Student: An exposed tyrosine on a strand, close to a glutamate, marks this site on the DUF4265 domain-containing protein from Providencia.

The target sequence is: MDNIYTFKASIVNCYTENDVVVIGVGDDPTSPQNYLILSRFDDGEVDDSIGIQTSLSEREYSNAIDKITLEKNTLKIEIKTDKIKDVSFSNILVYLNADHLNYSTLKEYIDTIFHDSSATVIIESF

The starting minibinder, 64 residues long, is: LSREARELMREIARDPEFGDISISGETLALVRIFGGSDDPEVAARYEELRAQVEAFLERELAKR

Predicted starting complex, target first:
Amino acid sequence: MDNIYTFKASIVNCYTENDVVVIGVGDDPTSPQNYLILSRFDDGEVDDSIGIQTSLSEREYSNAIDKITLEKNTLKIEIKTDKIKDVSFSNILVYLNADHLNYSTLKEYIDTIFHDSSATVIIESF
Amino acid sequence: LSREARELMREIARDPEFGDISISGETLALVRIFGGSDDPEVAARYEELRAQVEAFLERELAKR
């Protein structure tokens, strides 16, 4: 049975440090119980350099994202079929608080992380 | 955090058989989430965690 991992974000943190690009999302600004980490390093092959880690998977898995969709109030991730057993879910649905979110930064970071990757990126305009 | 430290954190996160470590996987994950933030509350939390993580990572890097 496919599982959907879902939570409401209180923090969306995008940063670049020493050429490592990170999007961190959590359900609390300092003590999240549910979180999502997307990262990209500038080494190796593109898809292998893109990682996803959640509080449920606990481990980071590379080349696991089939599709990422950014909407006004949601961030959706679909996991590649051959990786679902590893990550323990097929979909992630994060509810966003548009009033506290810098959408242009998040869009820019998603575009940067998945640039030239095999993943399908959909970013809806508002 | 240094590039070498970030690479080691990734290595630890990706390897279920990484050896015994003195710091929790949750602490390592939180440092990855909170880096670089302009929010004072998040930045303060990051600095608390970074000190522990950086000391651990420096020790592990010295073994190599």
């Amino acid at each position: 049975m496919d599982n959907i991992y879902t939570f409401k974000a209180s923090i969306v943190n995008c940063y670049t440090e020493n050429d490592v690009v990170v999007i961190g999302v959590g359900d609390d600004p300092t003590s999240p119980q549910n979180y999502l980490i997307l990262s990209r390093f500038d080494d190796g092959e593109v898809d292998d350099s893109i990682g996803i880690q959640t509080s449920l998977s606990e481990r980071e898995y590379s080349n696991a994202i089939d599709k990422i969709t950014l909407e006004k109030n949601t961030l959706k991730i679909e996991i590649k079929t051959d990786k679902i057993k590893d990550v323990s879910f097929s979909n992630i649905l994060v509810y966003l608080n548009a009033d506290h979110l810098n959408y242009s930064t998040l869009k820019e970071y998603i575009d940067t992380i998945f640039h030239d990757s095999s993943a399908t990126v959909i970013i809806e305009s508002f | 955090l240094s590039r070498e430290a970030r690479e080691l954190m990734r290595e630890i996160a990706r390897d279920p058989e990484f050896g015994d470590i003195s710091i929790s996987g949750e602490t390592l994950a939180l440092v990855r989430i909170f880096g670089g933030s302009d929010d004072p509350e998040v930045a303060a939390r990051y600095e608390e965690l970074r000190a522990q993580v950086e000391a651990f990572l420096e020790r592990e890097l010295a073994k190599r």

How do they fit together?

Tutor: All structures and binding effects here come from computation rather than measurement. The binder's first helix presents arginines to the target's Tyr15, Phe41 and surrounding acidic residues. Its second helix lies across the target's strands, and its third reaches target Ile11 and Thr30.

Student: What does Glu41→Ala do in the binder's third helix?

Tutor: It is predicted to be tolerated, but brings no gain and is not kept. Glutamate rests against target Thr30, which alanine hardly reaches, suggesting that this contact contributes little.

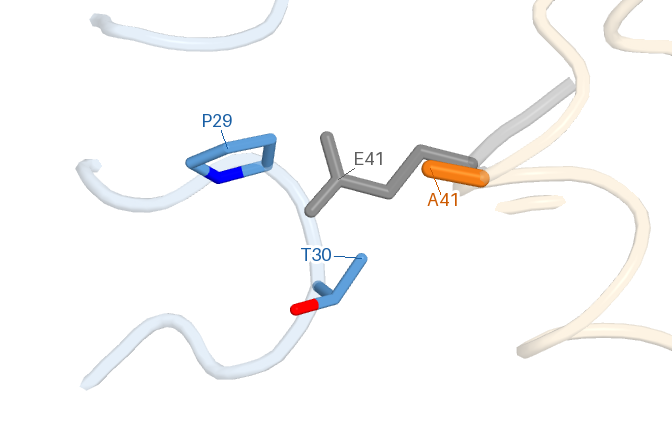
Glu41→Ala beside target Pro29 and Thr30, with the old side chain gray, the new one orange and target residues blue. In every panel, a dashed line is a polar contact in that particular model; the discussion ignores those that don't recur across predictions.

Student: And Arg10→Leu in the first helix?

Tutor: Computed binding goes down. Leucine still meets target Phe41 but cannot form arginine's salt bridge to Asp43, and binder Arg3 loses its bridge to target Asp42. Nonpolar contact alone seems insufficient here.

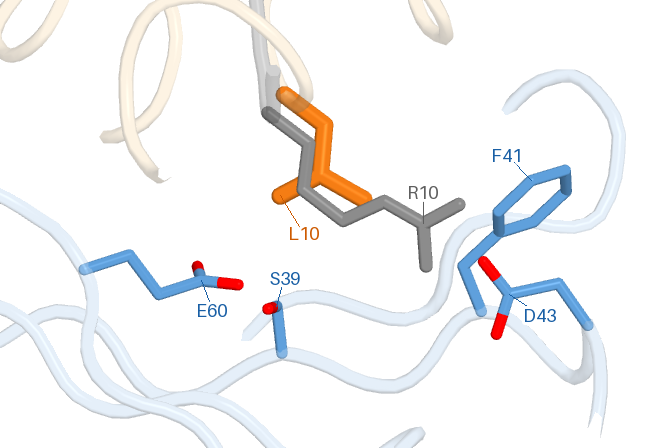
Arg10→Leu near target Phe41 and Asp43.

Student: How about Arg45→Leu in the third helix?

Tutor: Predicted affinity is about the same. Leucine stays against target Thr30 without arginine's hydrogen bond to its backbone, so that bond appears dispensable.

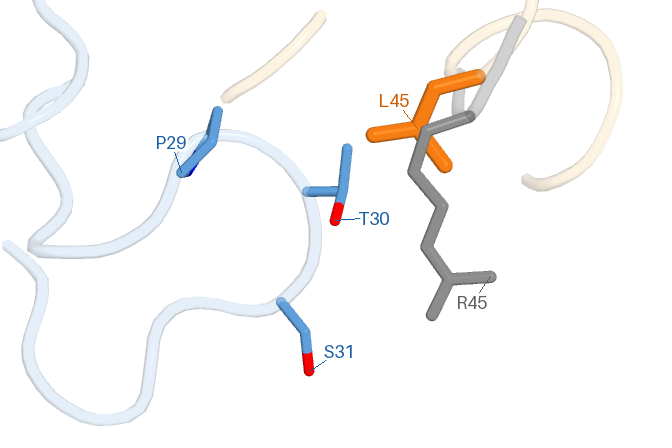
Arg45→Leu beside target Pro29, Thr30 and Ser31.

Student: What about reversing a charge with Glu41→Arg?

Tutor: Computed binding holds steady. The contact shifts from target Thr30 to Pro29, and the position shows no evident charge preference.

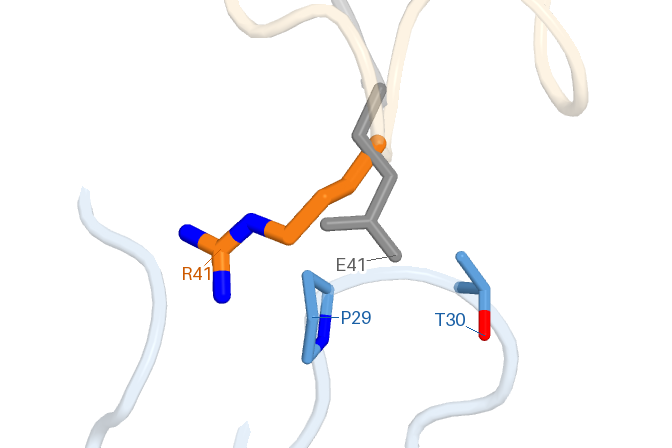
Glu41→Arg with target Pro29 and Thr30.

Student: How does Ala13→Arg/Arg45→Tyr fare?

Tutor: It is predicted to be very damaging. Originally, the backbone of binder Ala13 hydrogen-bonds to that of target Glu60, and binder Arg45 bonds to target Thr30. The mutant cannot be placed reliably, so its contacts offer no explanation, and neither mutation can be singled out.

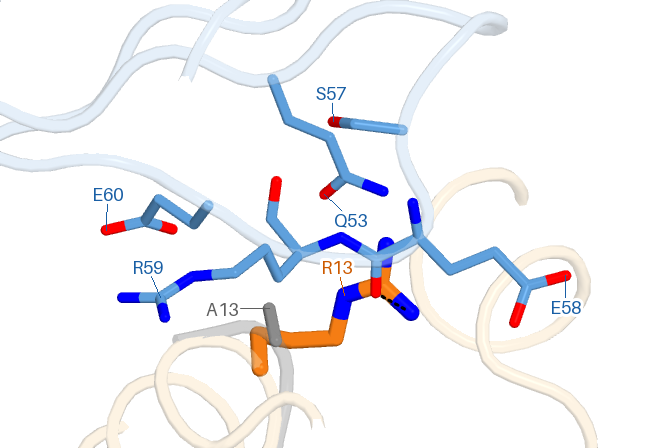
Ala13→Arg near target Gln53, Arg59 and Glu60.

Student: And Ala29→Trp/Val42→Tyr, in the second and third helices?

Tutor: The pair is predicted to be tolerated. The rings keep their predecessors' target partners, Tyr35 and Ile11 respectively. There seems to be room for bulk but no reward, and the starting sequence remains the best design so far.

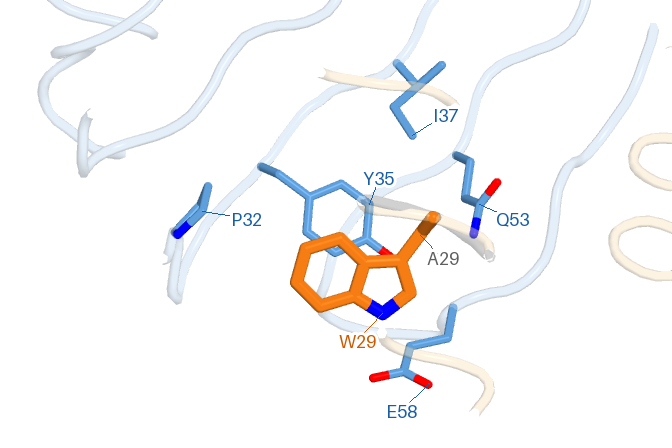
Ala29→Trp near target Tyr35, Ile37 and Gln53.

Student: What happens with Arg6→Trp/Ser37→Asn?

Tutor: Predicted affinity is higher, and both mutations carry forward. In the first helix, arginine touches target Tyr15 and Phe41 and forms a salt bridge with Glu17. Tryptophan contacts all of these plus Val20 and Val22, and hydrogen-bonds to Glu17; its broad ring plausibly suits this largely nonpolar patch. In the loop after the second helix, asparagine hydrogen-bonds to target Asn13, which serine only grazes. Either mutation, or both, could supply the gain.

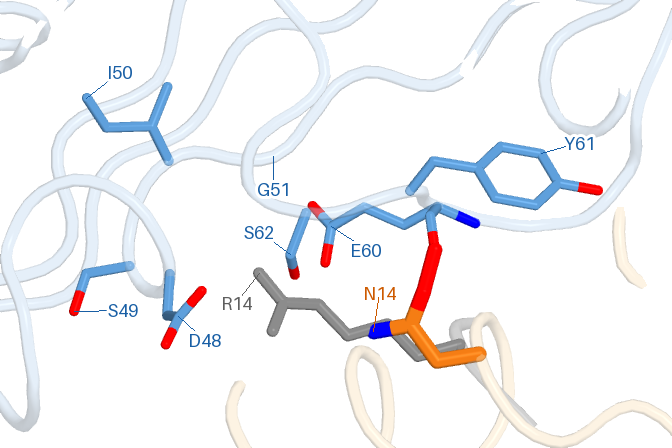
Arg14→Asn near target Asp48, Glu60 and Ser62.

Student: What does Arg14→Asn do when made in the starting sequence, as it is in the trial that precedes that pair?

Tutor: Computed binding goes down against the starting design, and the mutation is dropped. Arginine, at the end of the first helix, hydrogen-bonds to the backbone of target Asp48 and forms a salt bridge with Glu60. The shorter, neutral asparagine merely touches Glu60. Binder Arg10 picks up both interactions, apparently without making up the loss.

Student: So where does the ring from Arg6→Trp sit in the design that carries forward?

Tutor: It lies against the target's strands, beside Tyr15.

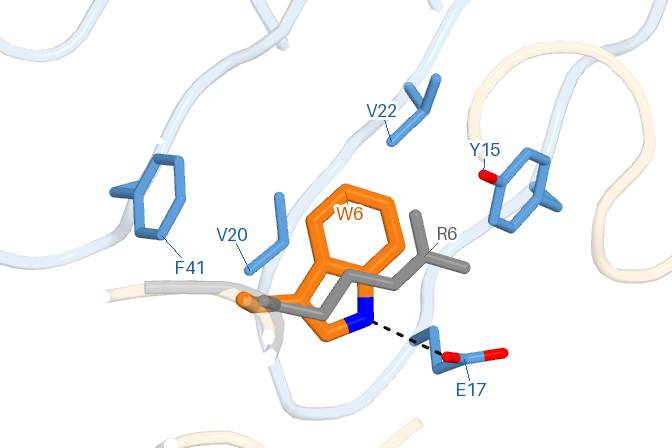
Arg6→Trp among target Tyr15, Glu17, Val20, Val22 and Phe41.

Student: On that design, what does Arg32→Tyr do in the second helix?

Tutor: It is predicted to diminish binding. Tyrosine preserves the backbone hydrogen bond to target Tyr15 and the contact with Ile37, but loses the hydrogen bond to Gln53 and the salt bridge to Glu60. Arginine's charged tip probably matters.

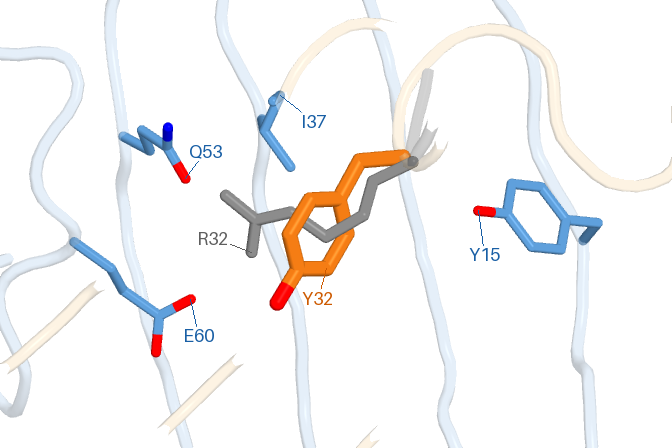
Arg32→Tyr with target Tyr15, Ile37, Gln53 and Glu60.

Student: And Gly36→Gln in the following loop?

Tutor: Computed binding goes up, making this the best design so far. Glycine scarcely reaches target Tyr15, whereas glutamine lies against it and hydrogen-bonds to Glu17 and the Thr16 backbone. Its length and amide seem well matched to these polar groups.

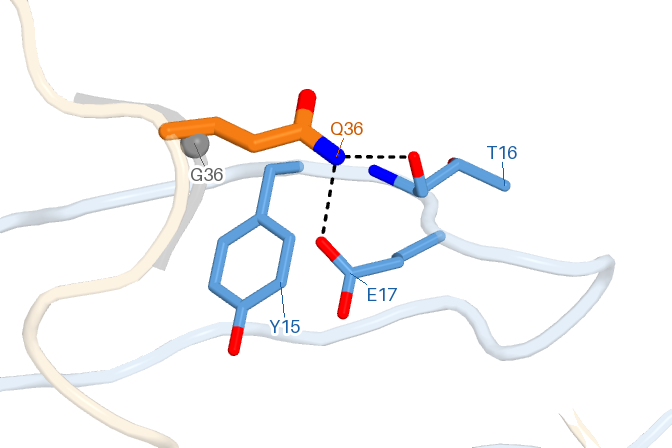
Gly36→Gln beside target Tyr15, Thr16 and Glu17.

Student: What comes of Leu1→Arg/Arg10→Tyr?

Tutor: Predicted affinity is much lower. The binder's first residue loses its backbone hydrogen bonds to target Glu17 and Asn18. Tyrosine touches target Phe41 and Glu60 but forfeits the Asp43 salt bridge. Both losses may contribute.

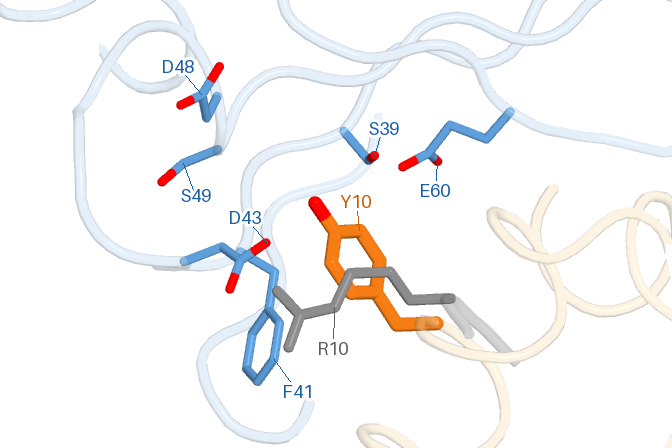
Arg10→Tyr near target Phe41, Asp43 and Glu60.

Student: And Ala13→Trp/Val42→Arg?

Tutor: Computed binding goes down. The new arginine keeps valine's contacts with target Ile11 and Pro29. Tryptophan leans on target Arg59 and Glu60, its backbone bond switching from Glu60 to Arg59, while binder Arg14 loses its salt bridge. Crowding may be responsible, though this trial does not isolate it.

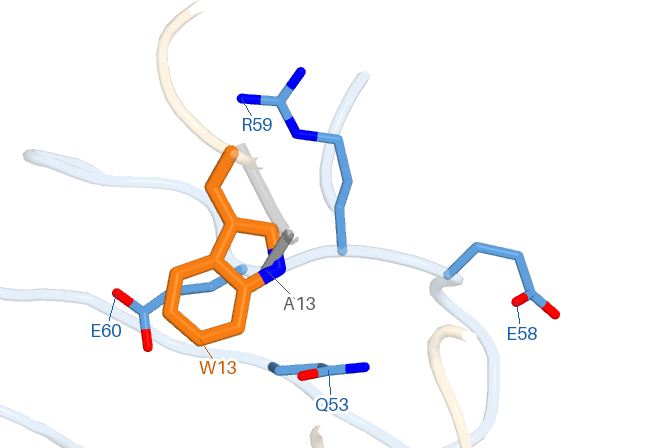
Ala13→Trp beside target Arg59 and Glu60.

Student: What about Arg14→Trp/Ala29→Phe?

Tutor: This is predicted to diminish binding greatly. Tryptophan gives up arginine's bonds to target Asp48 and Glu60 and only brushes Arg59. Phenylalanine meets target Gln53 and Arg59 instead of Tyr35. Their separate effects are unresolved.

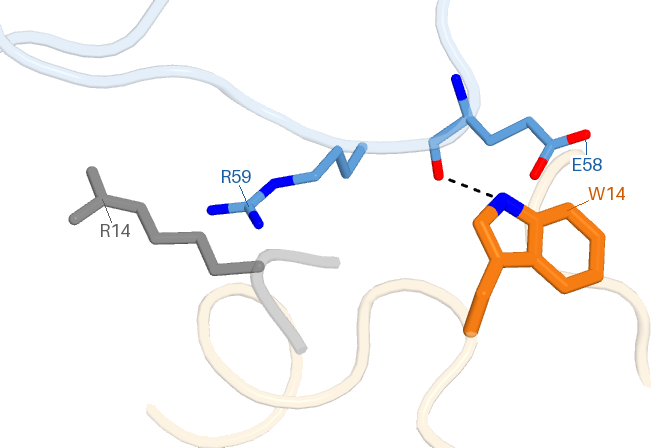
Arg14→Trp near target Glu58 and Arg59, with the old binder laid onto the new pose.

Student: What does Ala29→Gly do alone?

Tutor: Computed binding goes down sharply. Removing the methyl group removes the contact with target Tyr35, leaving only glancing contact with Ile37 and Gln53. Glycine's flexibility may also destabilize the second helix.

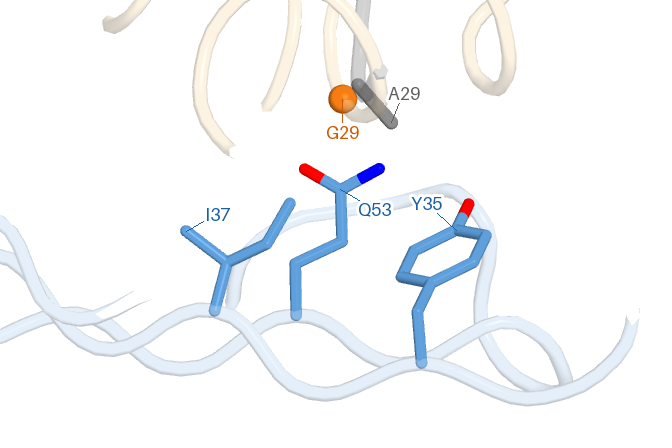
Ala29→Gly with target Tyr35, Ile37 and Gln53.

Student: And Arg14→Tyr?

Tutor: Predicted affinity is far lower. Tyrosine settles against target Tyr61 and Ser62, without the bonds to Asp48 and Glu60. As with the other replacements here, the loss of a long, positive side chain is a likely cause.

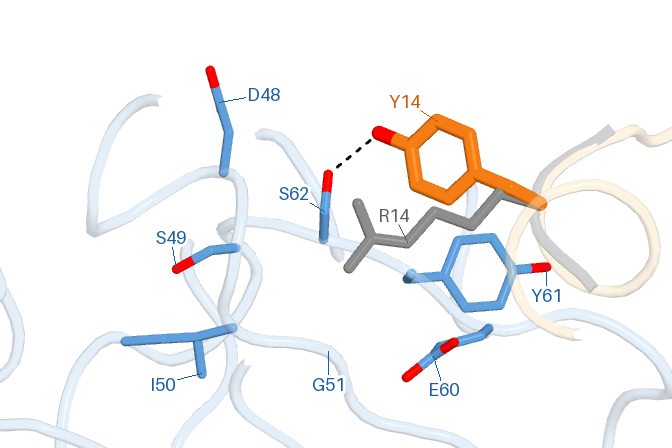
Arg14→Tyr near target Asp48, Glu60, Tyr61 and Ser62.

Student: How does Leu1→Met fare?

Tutor: It is predicted to be advantageous, and it is kept. Both residues make the same backbone hydrogen bonds to target Glu17 and Asn18, so the contacts do not explain the gain.

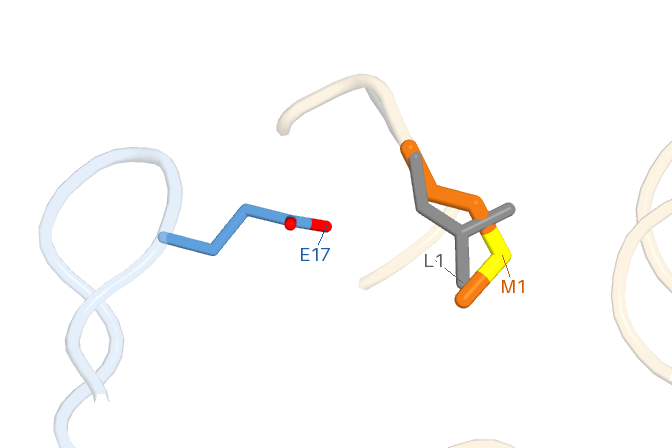
Leu1→Met beside target Glu17.

Student: What happens with Ala13→Leu/Gln36→Gly?

Tutor: Predicted affinity is lower. Leucine keeps the backbone bond to target Glu60 and adds contact with Gln53, but glycine surrenders glutamine's hold on target Tyr15, Thr16 and Glu17. Undoing that earlier gain probably contributes; leucine's own effect is unknown.

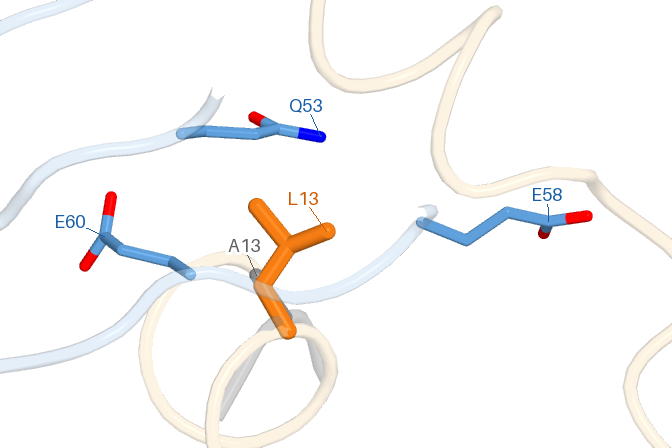
Ala13→Leu near target Gln53, Glu58 and Glu60.

Student: And Gly35→Tyr in the binder's loop?

Tutor: It is predicted to be damaging. Tyrosine retains the backbone bond to target Asn13, touches Tyr15 and hydrogen-bonds to Glu17. However, binder Trp6 loses its bond to target Glu17 and its contact with Val22, suggesting that the rings compete.

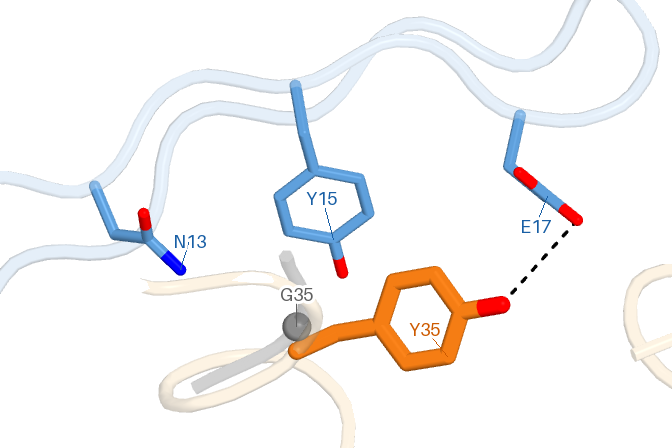
Gly35→Tyr with target Asn13, Tyr15 and Glu17.

Student: What about Arg3→Gly/Glu26→Tyr, in the first and second helices?

Tutor: Computed binding goes down steeply. Glycine loses arginine's salt bridges to target Asp42 and Asp43, its Phe41 contact and its bond to the Asn18 backbone. Tyrosine replaces a scarcely engaged glutamate and bonds to the backbone of target Pro32. The missing arginine is a plausible cause, but is not isolated.

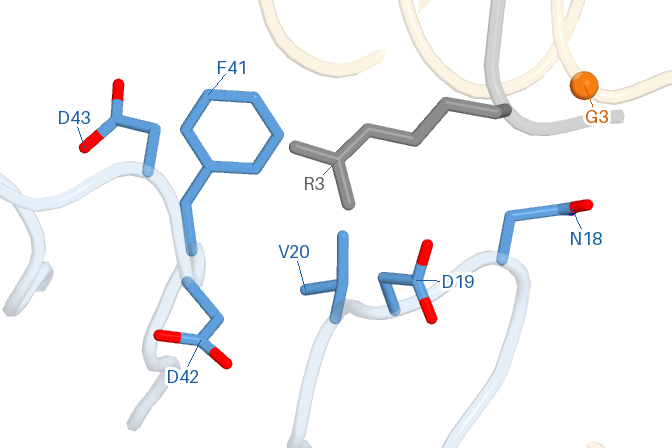
Arg3→Gly near target Asn18, Phe41, Asp42 and Asp43.

Student: Which design is best overall?

Tutor: The one carrying Leu1→Met/Arg6→Trp/Gly36→Gln/Ser37→Asn. Its predicted affinity is much higher than at the start, and its interface is modelled with confidence.

Its sequence is: MSREAWELMREIARDPEFGDISISGETLALVRIFGQNDDPEVAARYEELRAQVEAFLERELAKR

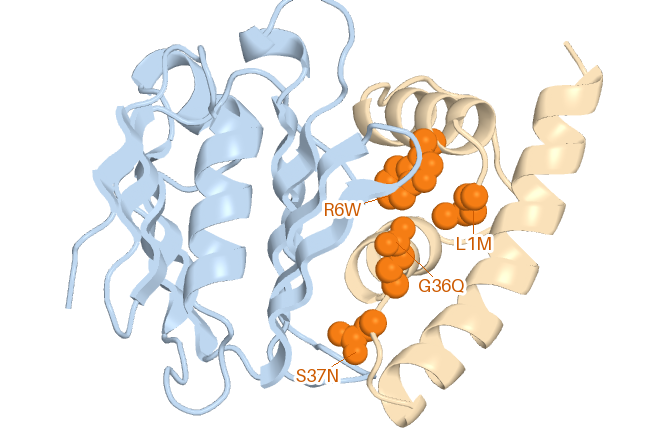
The final complex, with the target pale blue, the binder pale orange and side chains that differ from the start as orange spheres.

Student: So what does this target want from a binder?

Tutor: The predictions favor arginines at binder positions 10, 14 and 32, and probably 3, facing target Asp42, Asp43 and Glu60. They favor glutamine at 36 beside target Tyr15 and Glu17, methionine at 1, and, as a pair, tryptophan at 6 on the nonpolar patch and asparagine at 37 beside target Asn13. Binder Ile33 and Phe34 supply nonpolar contacts, though neither is varied. Alanine serves at 13 and 29, while 41 and 45 accept some change. The predictions argue against replacing those arginines with neutral residues, against glycine at 29 or tyrosine at 35, and, less certainly, against bulk at 13.